User: The target is a MarR family DNA-binding transcriptional regulator from Sphingosinicella: MGPIRLDTFLPYRFAVLSDRLSQRLAQVYEGCGLSSPQWRVLAAVAEKPGRSAQDVVRMTPMEKATVSRAVSALIARGLLRREADDRDGRTSRLTLTGEGERLYGEIAPGVLGVEADIAARCDKAGMLAAIDAIEAGLAAQLEDAAVDTVPARG

The starting nanobody, numbered sequentially, is: QWQLVESGGGLVQAGGSLRLSCTASGFTIDDYLMGWYRQTAGNEREWVAFINSGGYTFYADSVKGRFTISRDNAKNTVYLQMNSLKPEDTAVYYCAAIEKGSRRPPVYWGQGTPVTVSS

Structure prediction before any mutation:
């Protein structure tokens, strides 16, 4: 039995592709002085204003310390604002400032253009369906999130 | 309160059919990956069938051609039509809703509906 062939091993291929896609997207916004973590935080908050830093950690592959530094840098630059959550003093809601919205609007068309080029090269709906199937299998096997989210019985 | 409620389980002879339903309350299923898992005593839950928000369906090899998943977003309900049932299909069947695109996605589980297939 020979070694694992990495060019046909999906976990390796996804890791390398993710890194290469991140490099391509950085070309769009690095001229605006944003790092990849900063862009990811800005995009996550733009998508759904009021997300907390914990929400961003949960949804992205970034570690807590990386998200924290990116949030701090965006606030210091006047692009992001932190507001206290009425119900939990340790949880803060993140929103874009007017300048954050302007910069996001300047960058987003270029990011969408990169995504459109990728979509033109593949069956995007089929790709997303395949990703969904893989994630469904993983949901039962990775217990950290699944066990802790069972709704209370009404 | 967010809740998923399964129904339609029971006892059926081998070769028979059952239709499971799963209705969500407290949230809408429109943007969720919805599906069914099953579990036998002493084993981990196993993937059975899923349907994404775009209507694409996915089946475990052991049920392909026999089971059909569908969704009706207007009724906030997912269905699993189970045909040509075998004794090895005996399990507790769980409905699940999975939030997509997250590193640690929350998974909302139903309470389960038992299915017994007798020989």
């Amino acid at each position: 039995m020979g070694p694992i062939r990495l060019d046909t091993f999906l976990p390796y291929r996804f890791a390398v592709l993710s890194d290469r896609l991140s490099q391509r997207l950085a070309q769009v916004y690095e001229g605006c002085g944003l790092s990849s973590p900063q862009w990811r935080v800005l995009a996550a908050v733009a998508e759904k204003p009021g997300r907390s830093a914990q929400d961003v950690v949960r949804m992205t592959p970034m570690e807590k310390a990386t998200v924290s530094r990116a949030v701090s840098a965006l606030i210091a630059r006047g692009l992001l604002r932190r507001e206290a959550d009425d119900r939990d003093g340790r949880t803060s809601r993140l929103t874009l400032t007017g300048e954050g919205e302007r910069l996001y609007g300047e960058i987003a068309p270029g990011v969408l253009g990169v995504e459109a080029d990728i979509a033109a090269r593949c069956d995007k709906a089929g790709m997303l369906a395949a990703i969904d199937a893989i994630e469904a299998g993983l949901a039962a096997q990775l217990e950290d999130a699944a066990v802790d989210t069972v709704p209370a019985r009404g | 309160q967010w809740q998923l409620v399964e129904s339609g389980g029971g006892l059926v002879q081998a070769g028979g059919s059952l239709r499971l339903s799963c209705t969500a309350s407290g949230f809408t299923i429109d943007d969720y990956l919805m599906g069914w898992y099953r579990q036998t005593a002493g084993n981990e839950r196993e993937w059975v069938a899923f349907i994404n928000s775009g209507g694409y369906t996915f089946y475990a090899d052991s049920v392909k051609g026999r089971f059909t998943i569908s969704r009706d977003n207007a009724k906030n309900t997912v269905y699993l039509q189970m045909n040509s049932l075998k004794p090895e299909d005996t399990a507790v069947y769980y409905c699940a809703a999975i939030e997509k695109g997250s590193r640690r996605p929350p998974v909302y589980w139903g309470q389960g509906t038992p299915v017994t297939v007798s020989s």

Advisor: All structures and effects of edits here are computed predictions, not measurements.

User: What does N52D do in the binder's CDR2?

Advisor: It ranks worse than the start. N52 hydrogen-bonds to target D132, whereas the variant has no reliable predicted placement. Putting one carboxylate beside another probably trades that bond for repulsion.

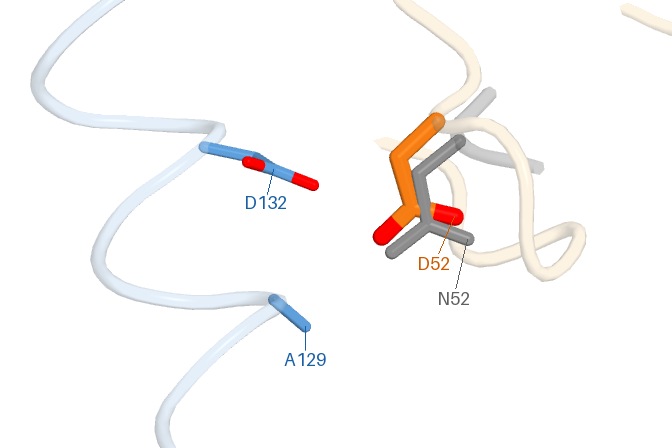
N52D beside target A129 and D132, with the old side chain gray, the new one orange and target residues blue. Each close-up shows one of several predicted models, with close polar atoms joined by dashes; the discussion ignores those that don't recur across predictions.

User: And K100N, in CDR3?

Advisor: It comes out far behind the start, with no convincing binding geometry. K100 only grazes target D132, so direct contacts don't explain the drop, though losing a positive charge near that acid may matter.

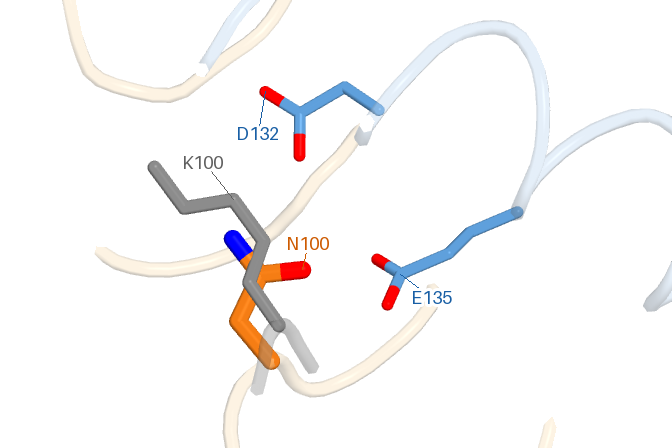
K100N with target D132 and E135.

User: What about F58Y in CDR2?

Advisor: This is predicted to weaken binding. F58 rests against target A129, D132 and A133, and the variant cannot be placed confidently. The added hydroxyl may be hard to accommodate against this alanine-rich helix.

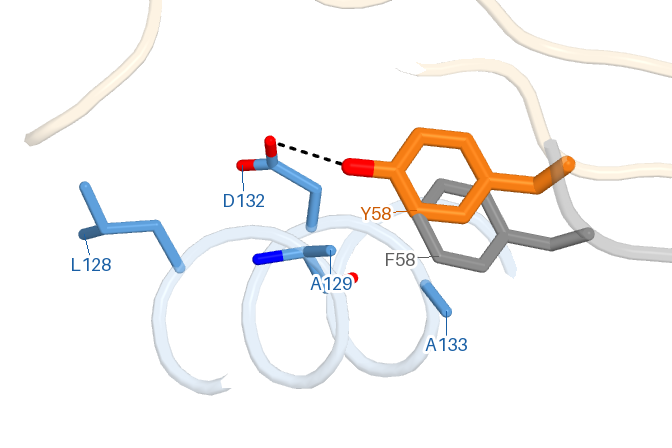
F58Y with target L128, A129, D132 and A133.

User: How does K100H fare?

Advisor: It ranks worse, so the start remains the best design so far. Lysine's faint contact with target D132 gives way to an uncertain placement. Histidine is mostly neutral, so lost charge could account for both this result and asparagine's.

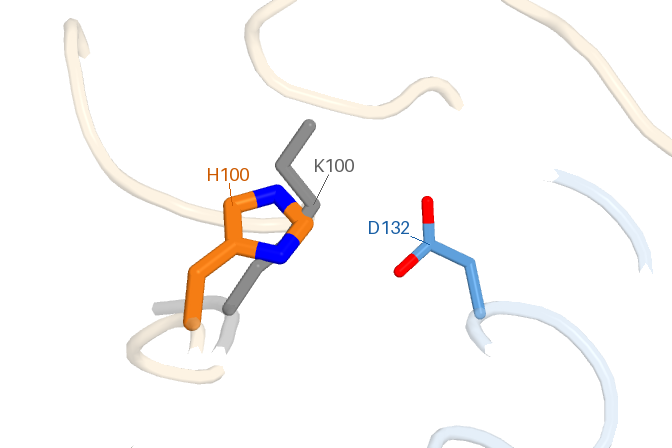
K100H near target D132.

User: What if L33V in CDR1 comes with S102M in CDR3?

Advisor: The pair comes out ahead and is carried forward. The shorter V33 keeps leucine's contact with target D132 but gives up A136. M102 packs against target R58 and M59, which serine hardly reaches, plausibly burying more surface.

Elsewhere, binder F50, Y56 and K100 gain packing against target G137, G126 and D132 respectively, while binder F58 loses D132. Neither edit can be credited alone.

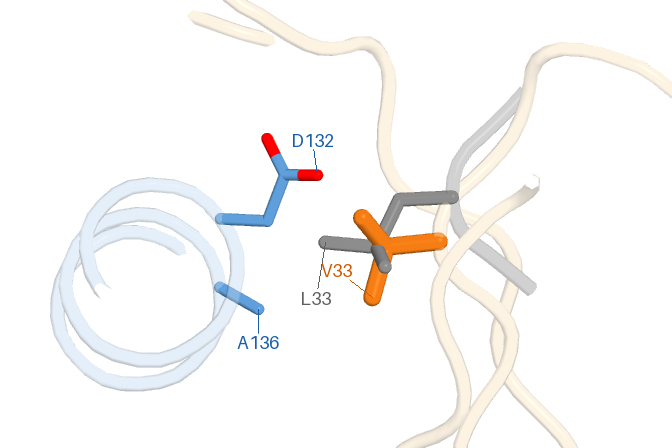
L33V with target D132 and A136.

User: Does V107I in CDR3 change anything?

Advisor: It ranks level with the best design so far, and V107 stays. Valine already touches target A139 and E143. Isoleucine's extra carbon adds A140 without evident benefit.

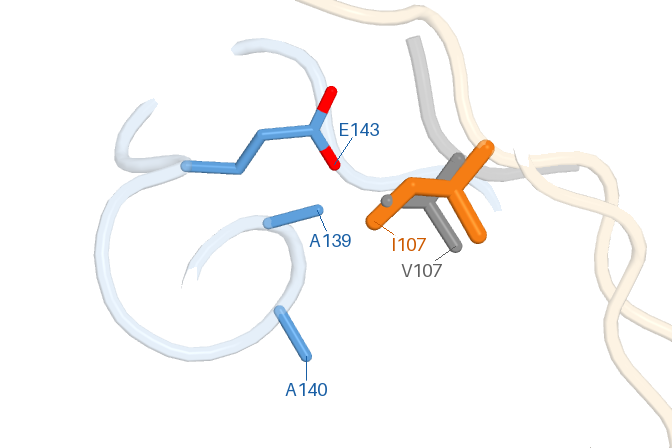
V107I with target A139, A140 and E143.

User: And R104Q, in the same loop?

Advisor: Predicted binding is essentially unchanged, so R104 stays. Both residues make a backbone-to-backbone hydrogen bond with target R58, which probably explains why the side chain can vary.

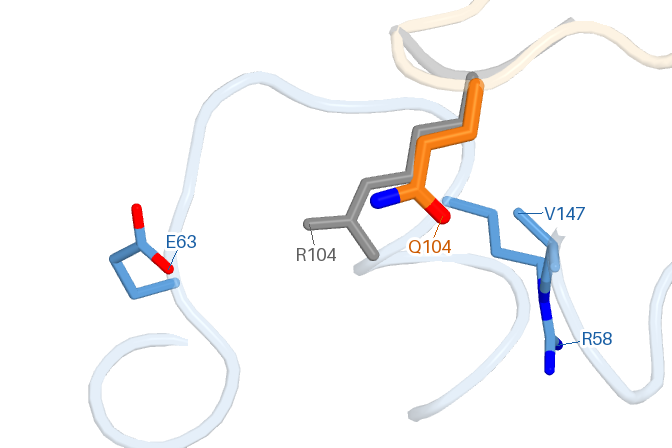
R104Q with target R58, E63 and V147.

User: What happens with M102Q?

Advisor: It comes out about even, and M102 is retained. Methionine's packing against target R58 and M59 is replaced by a hydrogen bond to R58, so a polar contact may compensate for the lost nonpolar one.

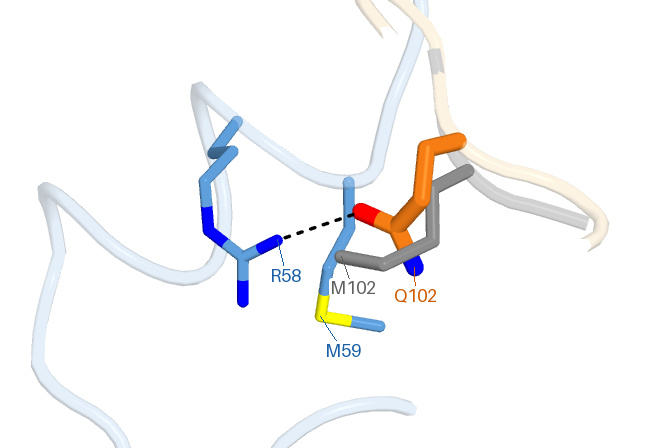
M102Q with target R58 and M59.

User: How about F50I in CDR2?

Advisor: This is predicted to strengthen binding and joins the best design so far. Phenylalanine lies against target A136 and G137, while isoleucine covers A133 and A136. The branched side chain may fit these small helix residues better, even though binder V107 loses contact with target A139.

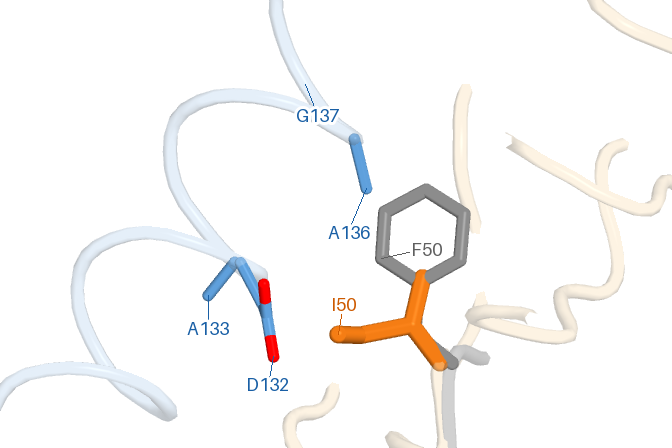
F50I with target D132, A133, A136 and G137.

User: What does V33R do?

Advisor: It ranks far worse, so V33 stays. Valine sits against target D132, and with arginine no dependable arrangement emerges. A salt bridge might seem possible, but the long, charged side chain probably fits poorly where leucine and valine are accommodated.

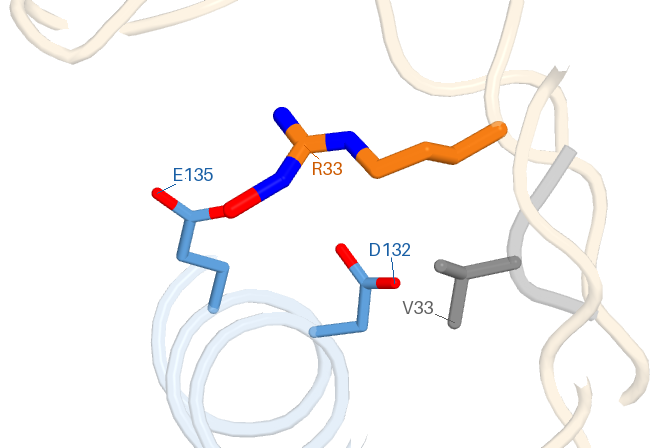
V33R with target D132 and E135.

User: And P106R in CDR3?

Advisor: It comes out ahead in the prediction and is kept. Proline has no consistent target contact, while arginine packs against target R58, despite bringing its positive charge close to both R58 and R153.

Binder E99 also gains a salt bridge to target R58, and binder R104 another backbone hydrogen bond to it, while framework W2 loses target V150. Removing proline's constraint may let the loop settle around R58, outweighing the repulsion.

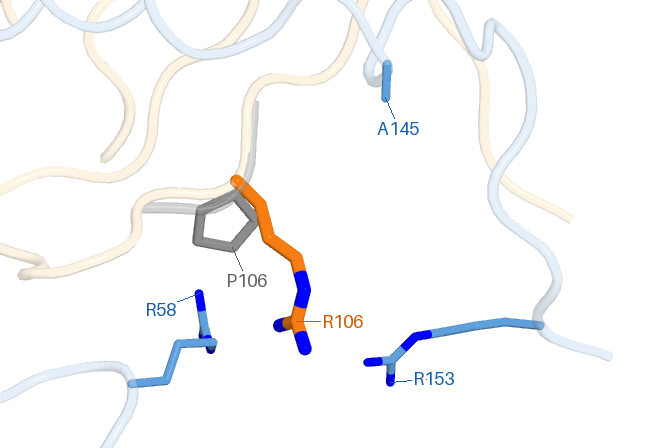
P106R with target R58, A145 and R153.

User: What about N52H together with K100R?

Advisor: This variant falls far behind the best design so far and is dropped. H52 preserves asparagine's hydrogen bond and packing with target D132 and adds A129. R100 packs against target D132, where lysine only brushes D132 and E135.

Binder R104 loses its extra backbone bond to target R58, but the contacts hardly explain so large a decline, and either edit could be responsible.

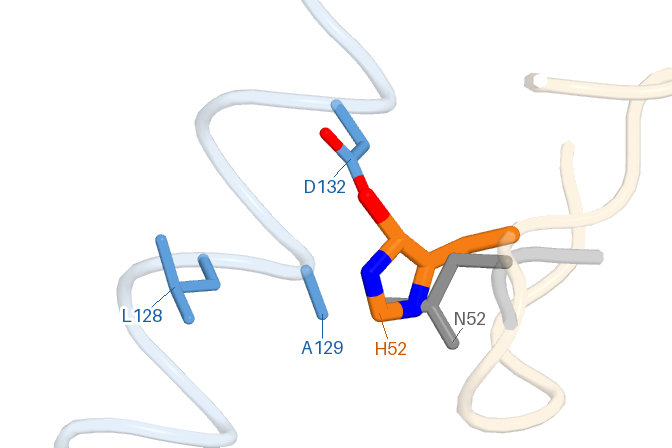
N52H with target L128, A129 and D132.

User: How does I50Y compare?

Advisor: It ranks about the same, leaving I50 in place. Tyrosine keeps the contacts with target A133 and A136 and hydrogen-bonds to the G137 backbone. The binder shifts, bringing its P105 and V107 against target A139 but breaking the bond from framework Y37 to target A136's backbone. These changes may cancel, and they suggest that isoleucine's advantage over phenylalanine is not simply size.

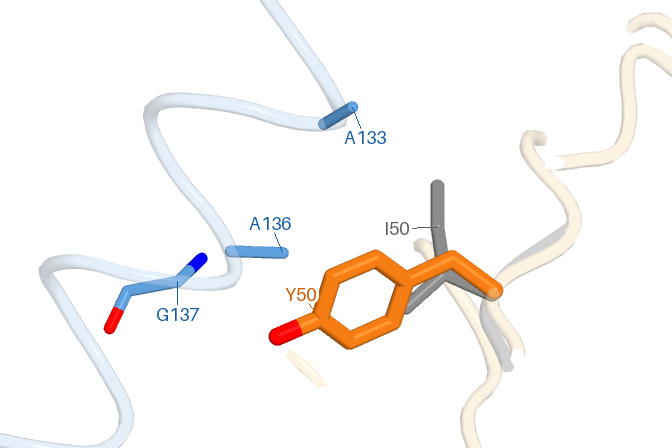
I50Y with target A133, A136 and G137.

User: And I98W with R104Y, both in CDR3?

Advisor: Together they make no appreciable difference to predicted binding, and neither is kept. W98 spans target E135, A136 and A139, where isoleucine touches only A136. Y104 retains the backbone bonds to target R58 and adds packing against it. Binder I50 also reaches target D132, and binder W109 gains a backbone hydrogen bond to target D144. A wider set of contacts need not rank better.

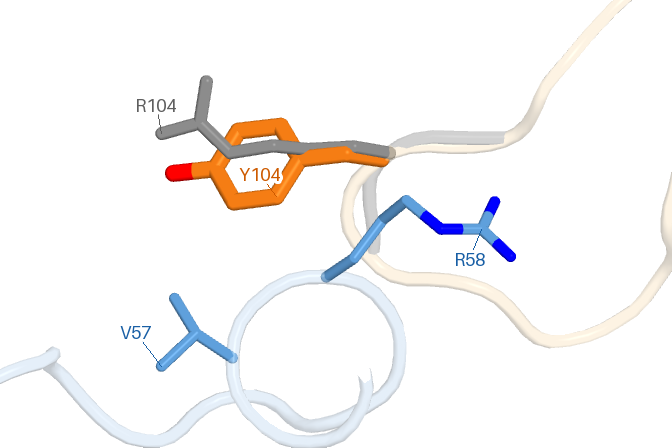
R104Y with target V57 and R58.

User: What does R106K do?

Advisor: It roughly ties, so R106 stays. Lysine still packs against target R58, close to its like charge, but is no longer near R153. This suggests that a long, flexible side chain serves here without arginine's particular head group.

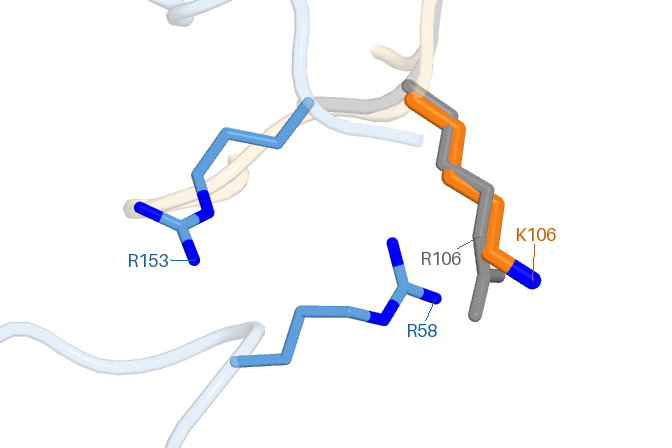
R106K with target R58 and R153.

User: Which design ranks best overall, and what does this target want from a binder?

Advisor: The best carries L33V, F50I, S102M and P106R. It ranks far better than the start, with moderate confidence in its predicted interface: QWQLVESGGGLVQAGGSLRLSCTASGFTIDDYVMGWYRQTAGNEREWVAIINSGGYTFYADSVKGRFTISRDNAKNTVYLQMNSLKPEDTAVYYCAAIEKGMRRPRVYWGQGTPVTVSS

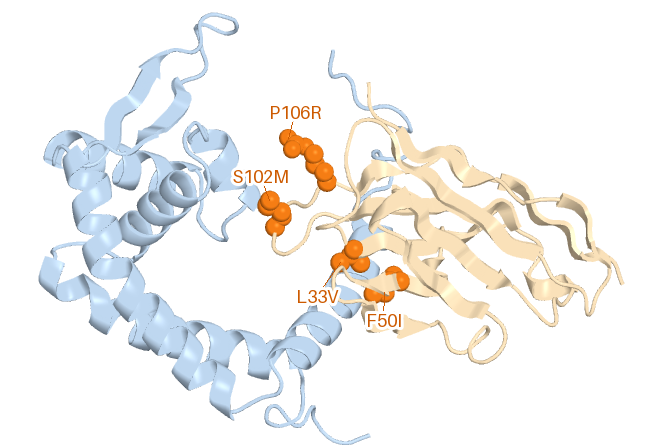
The final complex, with the target pale blue, the binder pale orange and side chains that differ from the start as orange spheres.

The predictions favor a binder that holds two patches. Along the target's alanine-rich helix, from A125 to A140, they favor nonpolar packing from binder I50, Y56, F58 and I98, with Y37 hydrogen-bonding to the backbone. Around target D132, they favor a small hydrophobic residue at binder position 33, a neutral amide at 52 and lysine at 100.

At target R58 to M62, they favor backbone hydrogen bonds from binder R103 and R104, supported by E99's salt bridge. Side chains here have more latitude: methionine or glutamine at 102, arginine or glutamine at 104, and arginine or lysine at 106.

The predictions disfavor an acid at binder position 52, arginine at 33, tyrosine at 58, asparagine or histidine at 100, and N52H combined with K100R. All of these positions lie near target D132, which appears to be the least forgiving part of the site.